The starting design is a 94-residue minibinder that lays three helices against a largely helical surface of the Spo0E-like sporulation regulatory protein from Lysinibacillus.

Target sequence: MDLVEKLKLKIAMLEACNEDLLVAIGVHNNRGEYHLSAECMRKINKTIREIERLKAHLRDQQNFMWVIKDLQDRGLLGEVMKKYANQA

Starting design: SRKELIRELVSATIALANLVIKHAEKMGDEELVNLTKSFAAEVSKIKEVSENLNKTLVALAENAAKYIAGDDELKDEAQEIAKKVIRLLKEIAQ

At the center of the interface, binder residues V20, L32, L60, N63 and A64 surround the target's F64, while the binder's L35, T36 and F39 cover target I68. To one side, binder helices 2 and 3 meet the target's L71, L76 and L77. To the other, binder H23, M27 and Y67 gather around target H57.

Every structure and every shift in binding described here comes from computation, not measurement. Each round tests a change against the reference, meaning the best design so far, which is at first the starting design.

Round 1. What does T36I, in binder helix 2, do to binding?

Prediction: It is predicted to weaken binding greatly. The threonine rests against target I68, and with isoleucine the model cannot place the binder with confidence. The larger side chain may fit poorly in this version of the interface, but the contacts do not establish a cause.

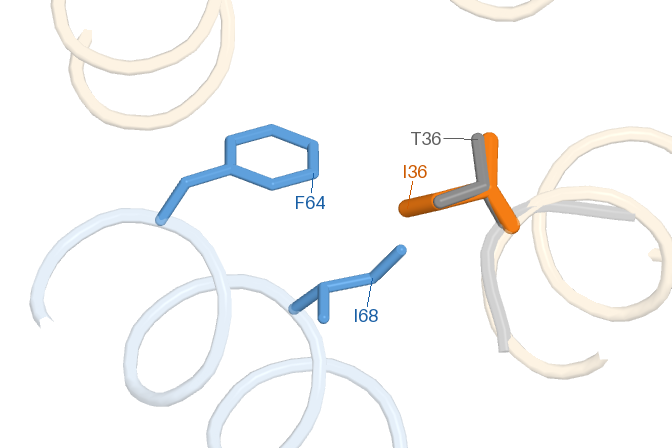
T36I is laid onto the earlier design's pose, with the old side chain gray, the new one orange, and target F64 and I68 blue. The close-ups each come from a single predicted structure, whose polar contacts are dashed; the text goes by what most predictions agree on, which may be fewer bonds.

Round 2. How does the binder fare with L35H, also in helix 2?

Prediction: Computed binding goes down. Leucine lies across the target's M65, I68 and K69, whereas the histidine variant has no reliable bound arrangement. A polar ring is probably a poor substitute on a surface of methionine, isoleucine and the carbon chain of a lysine.

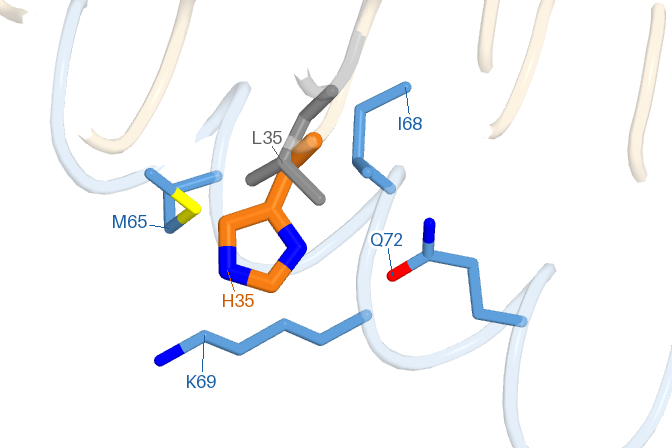
L35H is shown with target M65, I68, K69 and Q72.

Round 3. What follows from T56I in binder helix 3?

Prediction: The variant is far less likely to bind, by the model. Threonine touches target L71 and L76, and isoleucine would seem to suit two leucines, yet no convincing complex emerges. The site may lack room for the extra bulk.

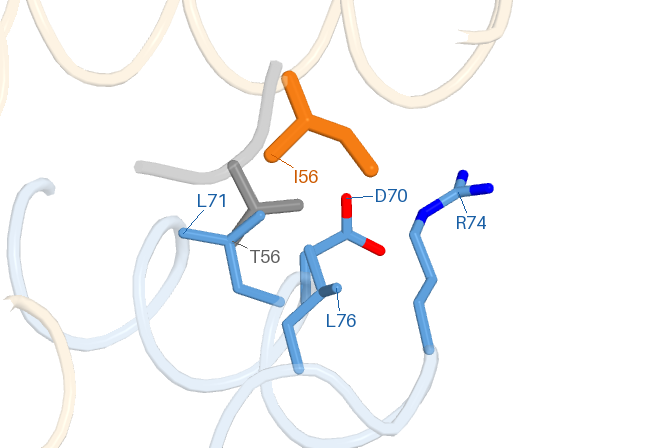
T56I appears beside target D70, L71, R74 and L76.

Round 4. K47E reverses a charge in a binder loop. What is the effect?

Prediction: The change is predicted to impair binding severely. The lysine has no lasting contact with the target, and the variant's placement is uncertain, so the contacts do not explain the loss.

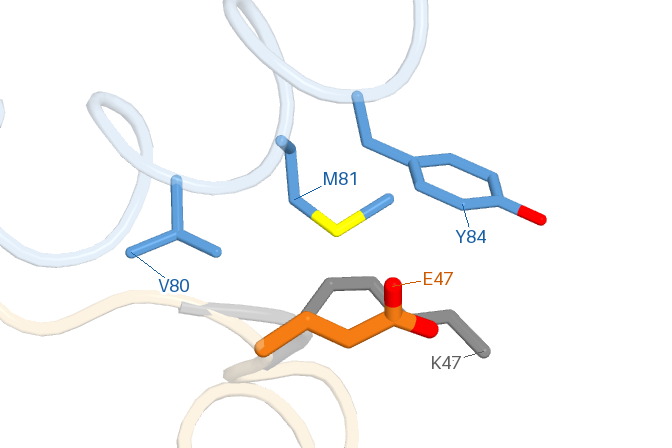
K47E is drawn with target V80, M81 and Y84.

Round 5. What about D29Q, in the loop after binder helix 1?

Prediction: This variant is predicted to bind more weakly. Aspartate touches target L3 and hydrogen-bonds to target Q61; with glutamine, no dependable pose is found. A longer, neutral side chain may be unable to reproduce that bond's geometry.

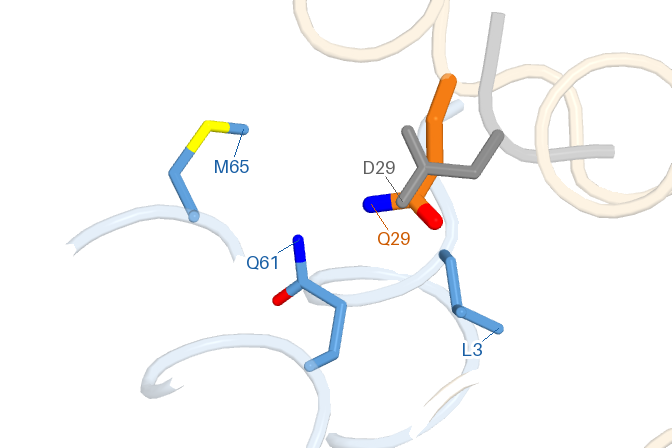
D29Q is shown near target L3, Q61 and M65.

Round 6. How does K66T in binder helix 3 compare with the reference?

Prediction: Computed binding drops sharply, and the starting design remains the reference. Lysine only grazes target D60, yet the threonine variant cannot be positioned reliably. Lost attraction to the aspartate could contribute, as could threonine's poorer fit to a helix.

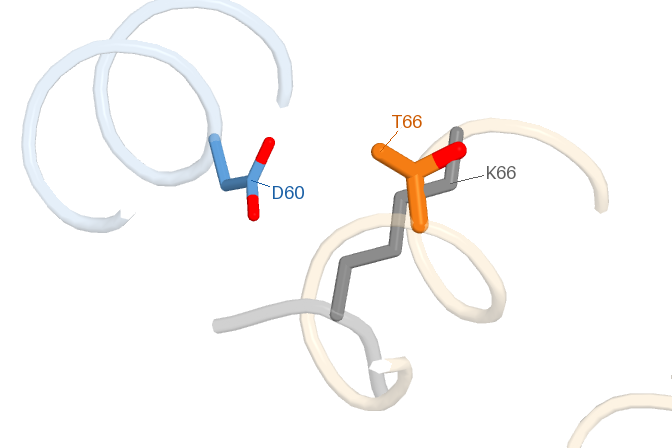
K66T is seen with target D60.

Round 7. What happens with V20A in binder helix 1?

Prediction: It is predicted to strengthen binding, and V20A enters the reference. Alanine keeps valine's contact with target F64. Elsewhere, binder Y67 now reaches that same ring, and binder S38 gains a hydrogen bond to target Q72. The smaller side chain may let the phenylalanine settle more comfortably among the helices.

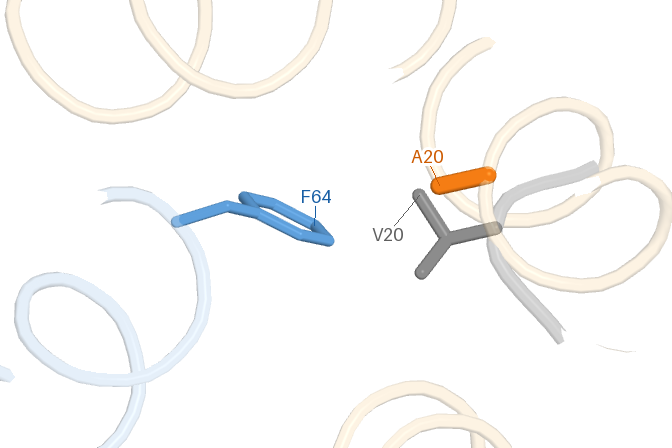
V20A is shown next to target F64.

Round 8. With V20A in place, what does T56G do?

Prediction: The variant is predicted to bind more tightly and becomes the reference. Where threonine presses against target L71 and L76, glycine just brushes target V67 and L71. Binder N52 picks up target L76, while binder F39 loses target L71 and binder I46 loses target L77. Taken with round 3, this suggests that less bulk here lets helix 3 seat better, although glycine usually destabilizes a helix.

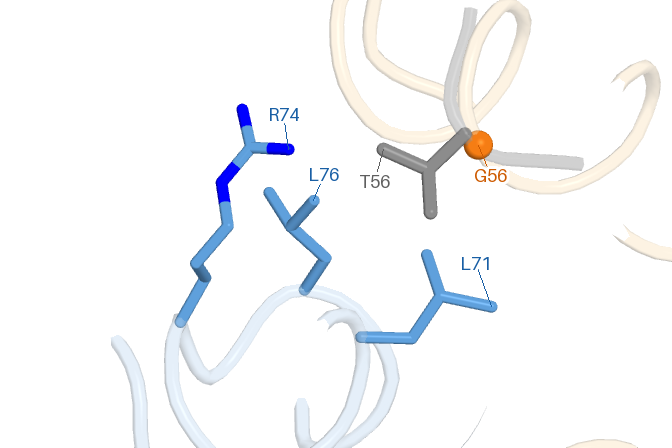
T56G appears with target L71, R74 and L76.

Round 9. Does N52E in binder helix 3 alter binding?

Prediction: Computed binding stays about level, so the change is not kept. Glutamate retains asparagine's contact with target L76 and adds a salt bridge to target R74. A charge pair at the rim may earn little more than it costs to draw both groups away from water.

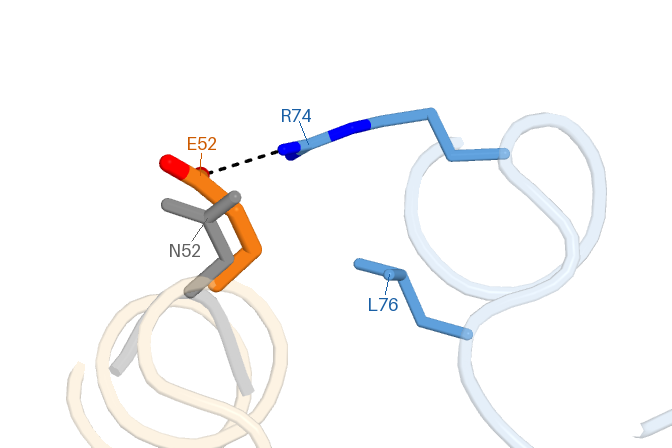
N52E is drawn beside target R74 and L76.

Round 10. What comes of N63K, further along binder helix 3?

Prediction: The model finds binding about equally likely, and the reference stands. Asparagine lies against target F64 and V67, and lysine keeps both while also reaching the target's own N63. Either side chain seems to cover this patch adequately.

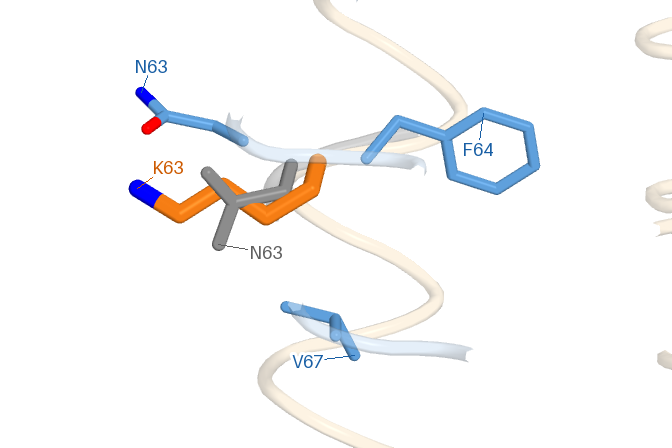
The binder's N63K is shown with target N63, F64 and V67.

Round 11. How does the design respond to G70H in binder helix 3?

Prediction: The change is predicted to improve binding and joins V20A + T56G in the reference. Glycine has no consistent partner, but histidine lies against target A56, H57 and D60 and hydrogen-bonds to that aspartate. Binder H23 also gains a hydrogen bond to target H57, and binder M27 gains contact with target L3. The ring probably extends the interface over a partly polar patch that suits it.

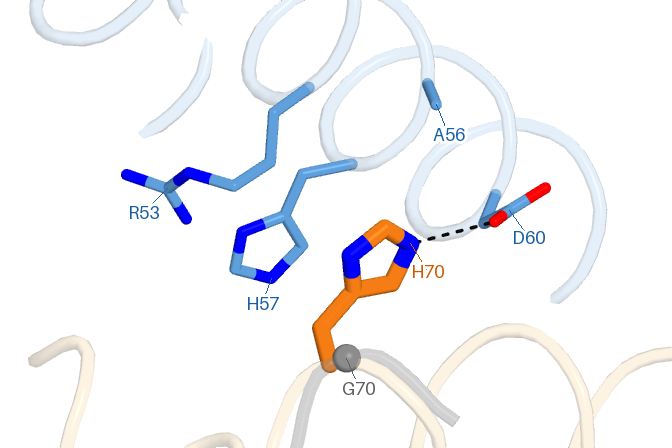
G70H is seen among target R53, A56, H57 and D60.

Round 12. What is the effect of H23Y in binder helix 1?

Prediction: Binding is predicted to be much the same, and histidine stays. Tyrosine preserves the hydrogen bond to target H57 and adds packing there, but binder Y67 loses that residue and binder M27 loses target L3. The gain and losses may cancel.

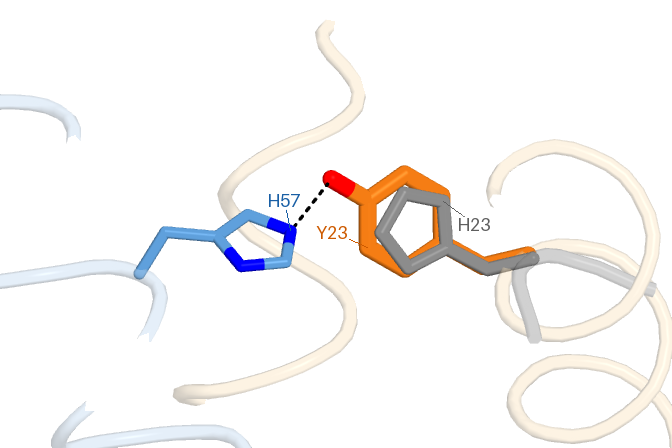
H23Y is shown beside target H57.

Round 13. Does E48G, in a binder loop, make a difference?

Prediction: Computed binding hardly moves, and the change is set aside. Glutamate and glycine alike only skim target V80. Binder I46 and L53 gain contact with target L77, apparently with little net benefit.

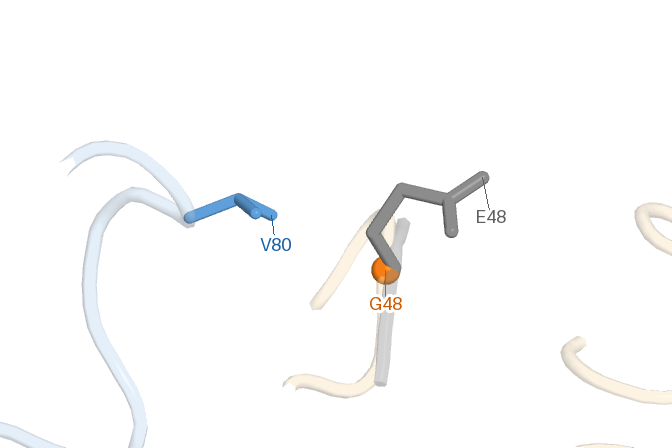
E48G is drawn with target V80.

Round 14. How does K66R in binder helix 3 turn out?

Prediction: It is predicted to leave binding about unchanged, so lysine remains. Arginine makes fuller contact with target D60, while binder E31 comes near the like-charged target D2. Together with round 6, this fits a preference for a long, positive side chain, though the two rounds use different references.

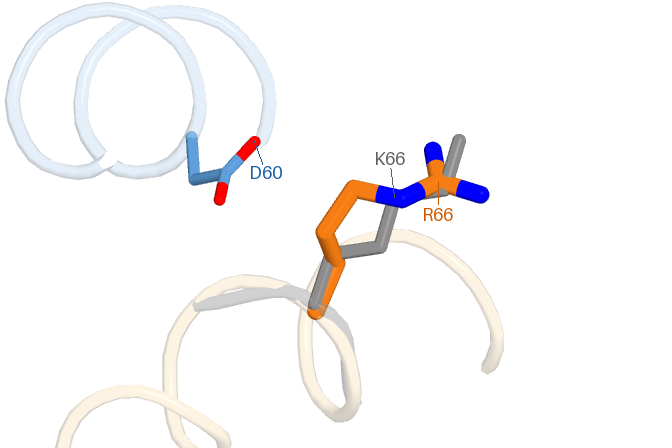
K66R appears next to target D60.

Round 15. T36D puts a charge into binder helix 2. What results?

Prediction: Computed binding holds steady, as does the reference. Threonine here touches target F64 and I68, and aspartate keeps only the former. Binder L60 takes up target I68 and binder S38 hydrogen-bonds to target Q72, which may offset the cost of a charge beside nonpolar groups.

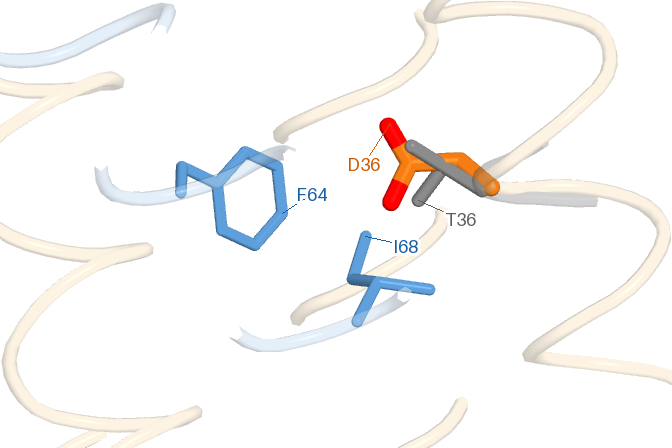
T36D is shown with target F64 and I68.

Round 16. What does S38H in binder helix 2 bring?

Prediction: The variant is about as likely to bind, by the model, and is not adopted. Both serine and histidine make only glancing contact with target Q72, so the larger ring appears to find nothing more to hold.

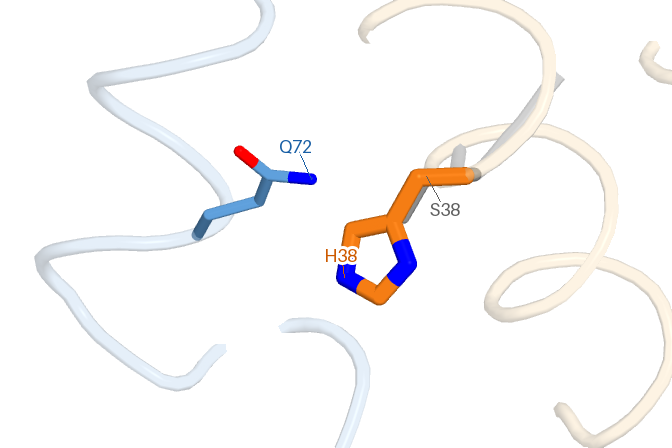
S38H is seen near target Q72.

Round 17. What does T36I do on the V20A + T56G + G70H reference?

Prediction: This time predicted binding is roughly unaffected, and threonine is retained. Isoleucine keeps target F64 but loses target I68, while binder S38 gains a hydrogen bond to target Q72. The contrast with round 1 suggests that the adopted changes make the interface more tolerant, though no single one can be credited.

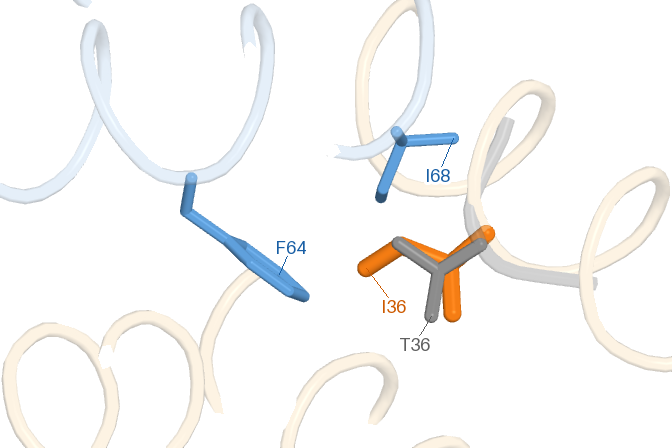
T36I is drawn beside target F64 and I68.

Round 18. How does T36W fare at the same position?

Prediction: It is predicted to bind far more weakly and is discarded. Like threonine, tryptophan contacts target F64 and I68, but the binder's E42, N52 and Y67 part from the target's Q72, L76 and H57, respectively. Such scattered losses suggest that the large ring wedges the surfaces apart, as the smaller aspartate and isoleucine do not on this reference.

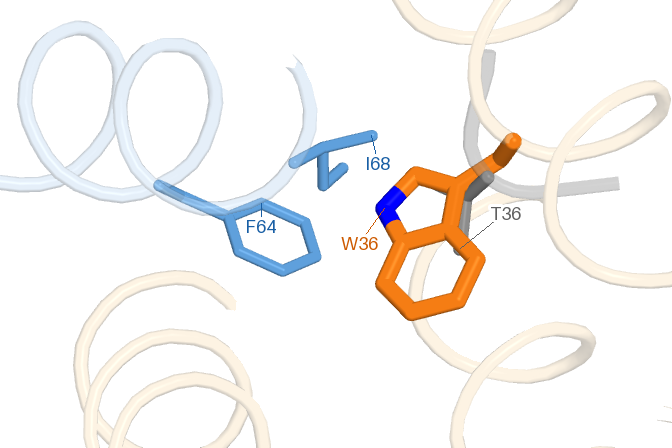
T36W appears with target F64 and I68.

Round 19. What is the outcome of F39V in binder helix 2?

Prediction: Computed binding is similar, and the reference keeps phenylalanine. The ring meets target I68 and L77, whereas valine meets target I68 and Q72. Binder L35 and T36 lose target I68, and at target Q72 a hydrogen bond from binder S38 replaces contact from binder E42. The helix seems able to redistribute its contacts at little cost.

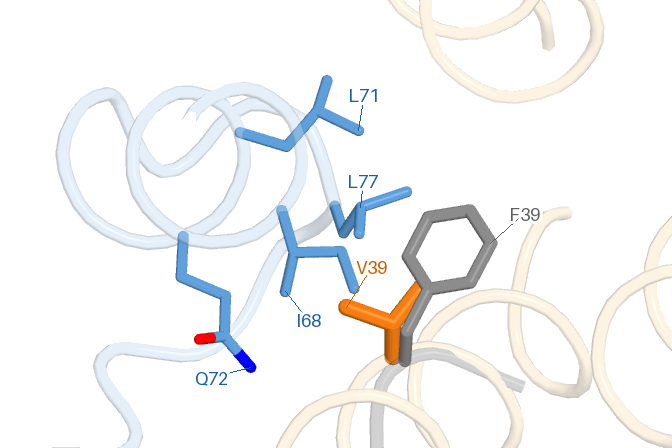
F39V is shown with target I68, L71, Q72 and L77.

The best design of the series is V20A + T56G + G70H, which is predicted to bind far more tightly than the start and has a confidently modelled interface.

Final design: SRKELIRELVSATIALANLAIKHAEKMGDEELVNLTKSFAAEVSKIKEVSENLNKGLVALAENAAKYIAHDDELKDEAQEIAKKVIRLLKEIAQ

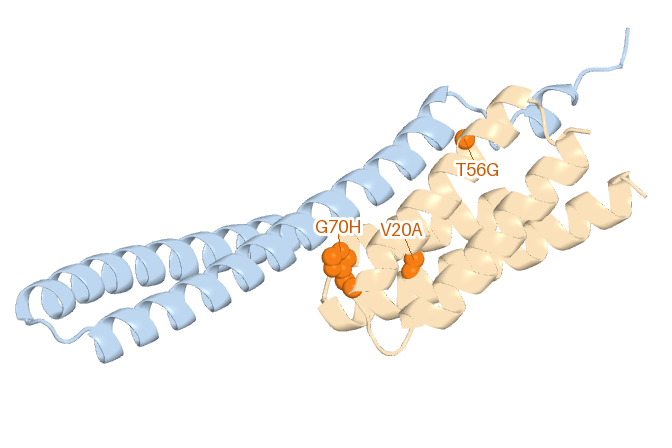
The whole final complex shows the target in pale blue and the binder in pale orange, with side chains that differ from the start as orange spheres.

The predictions favor a binder that encloses the target's F64 and I68 in a mostly nonpolar surface without crowding them. Binder A20, L32, L35, T36, F39, L60, N63, A64 and Y67 carry this center. Alanine is preferred to valine at binder position 20, and leucine to histidine at 35. At 56, facing the target's leucines, glycine does best of the residues tried. In the final design, position 36 accepts modest side chains of varied chemistry, and 39 accepts valine as well as phenylalanine.

Around that center, the model favors well-placed polar groups on the binder: histidine at 70 against target A56, H57 and D60, aspartate at 29 for target Q61, and lysine or arginine at 66. Histidine or tyrosine at 23 can supply the hydrogen bond to target H57, while an extra salt bridge from 52 brings no clear computed gain.

The changes to avoid, by these predictions, are added bulk at binder position 56, tryptophan at 36, a polar ring at 35, glutamine at 29, glutamate at 47 and threonine at 66. All but the tryptophan are tested only on the starting design, and T36I shows that a predicted penalty can depend on the rest of the binder.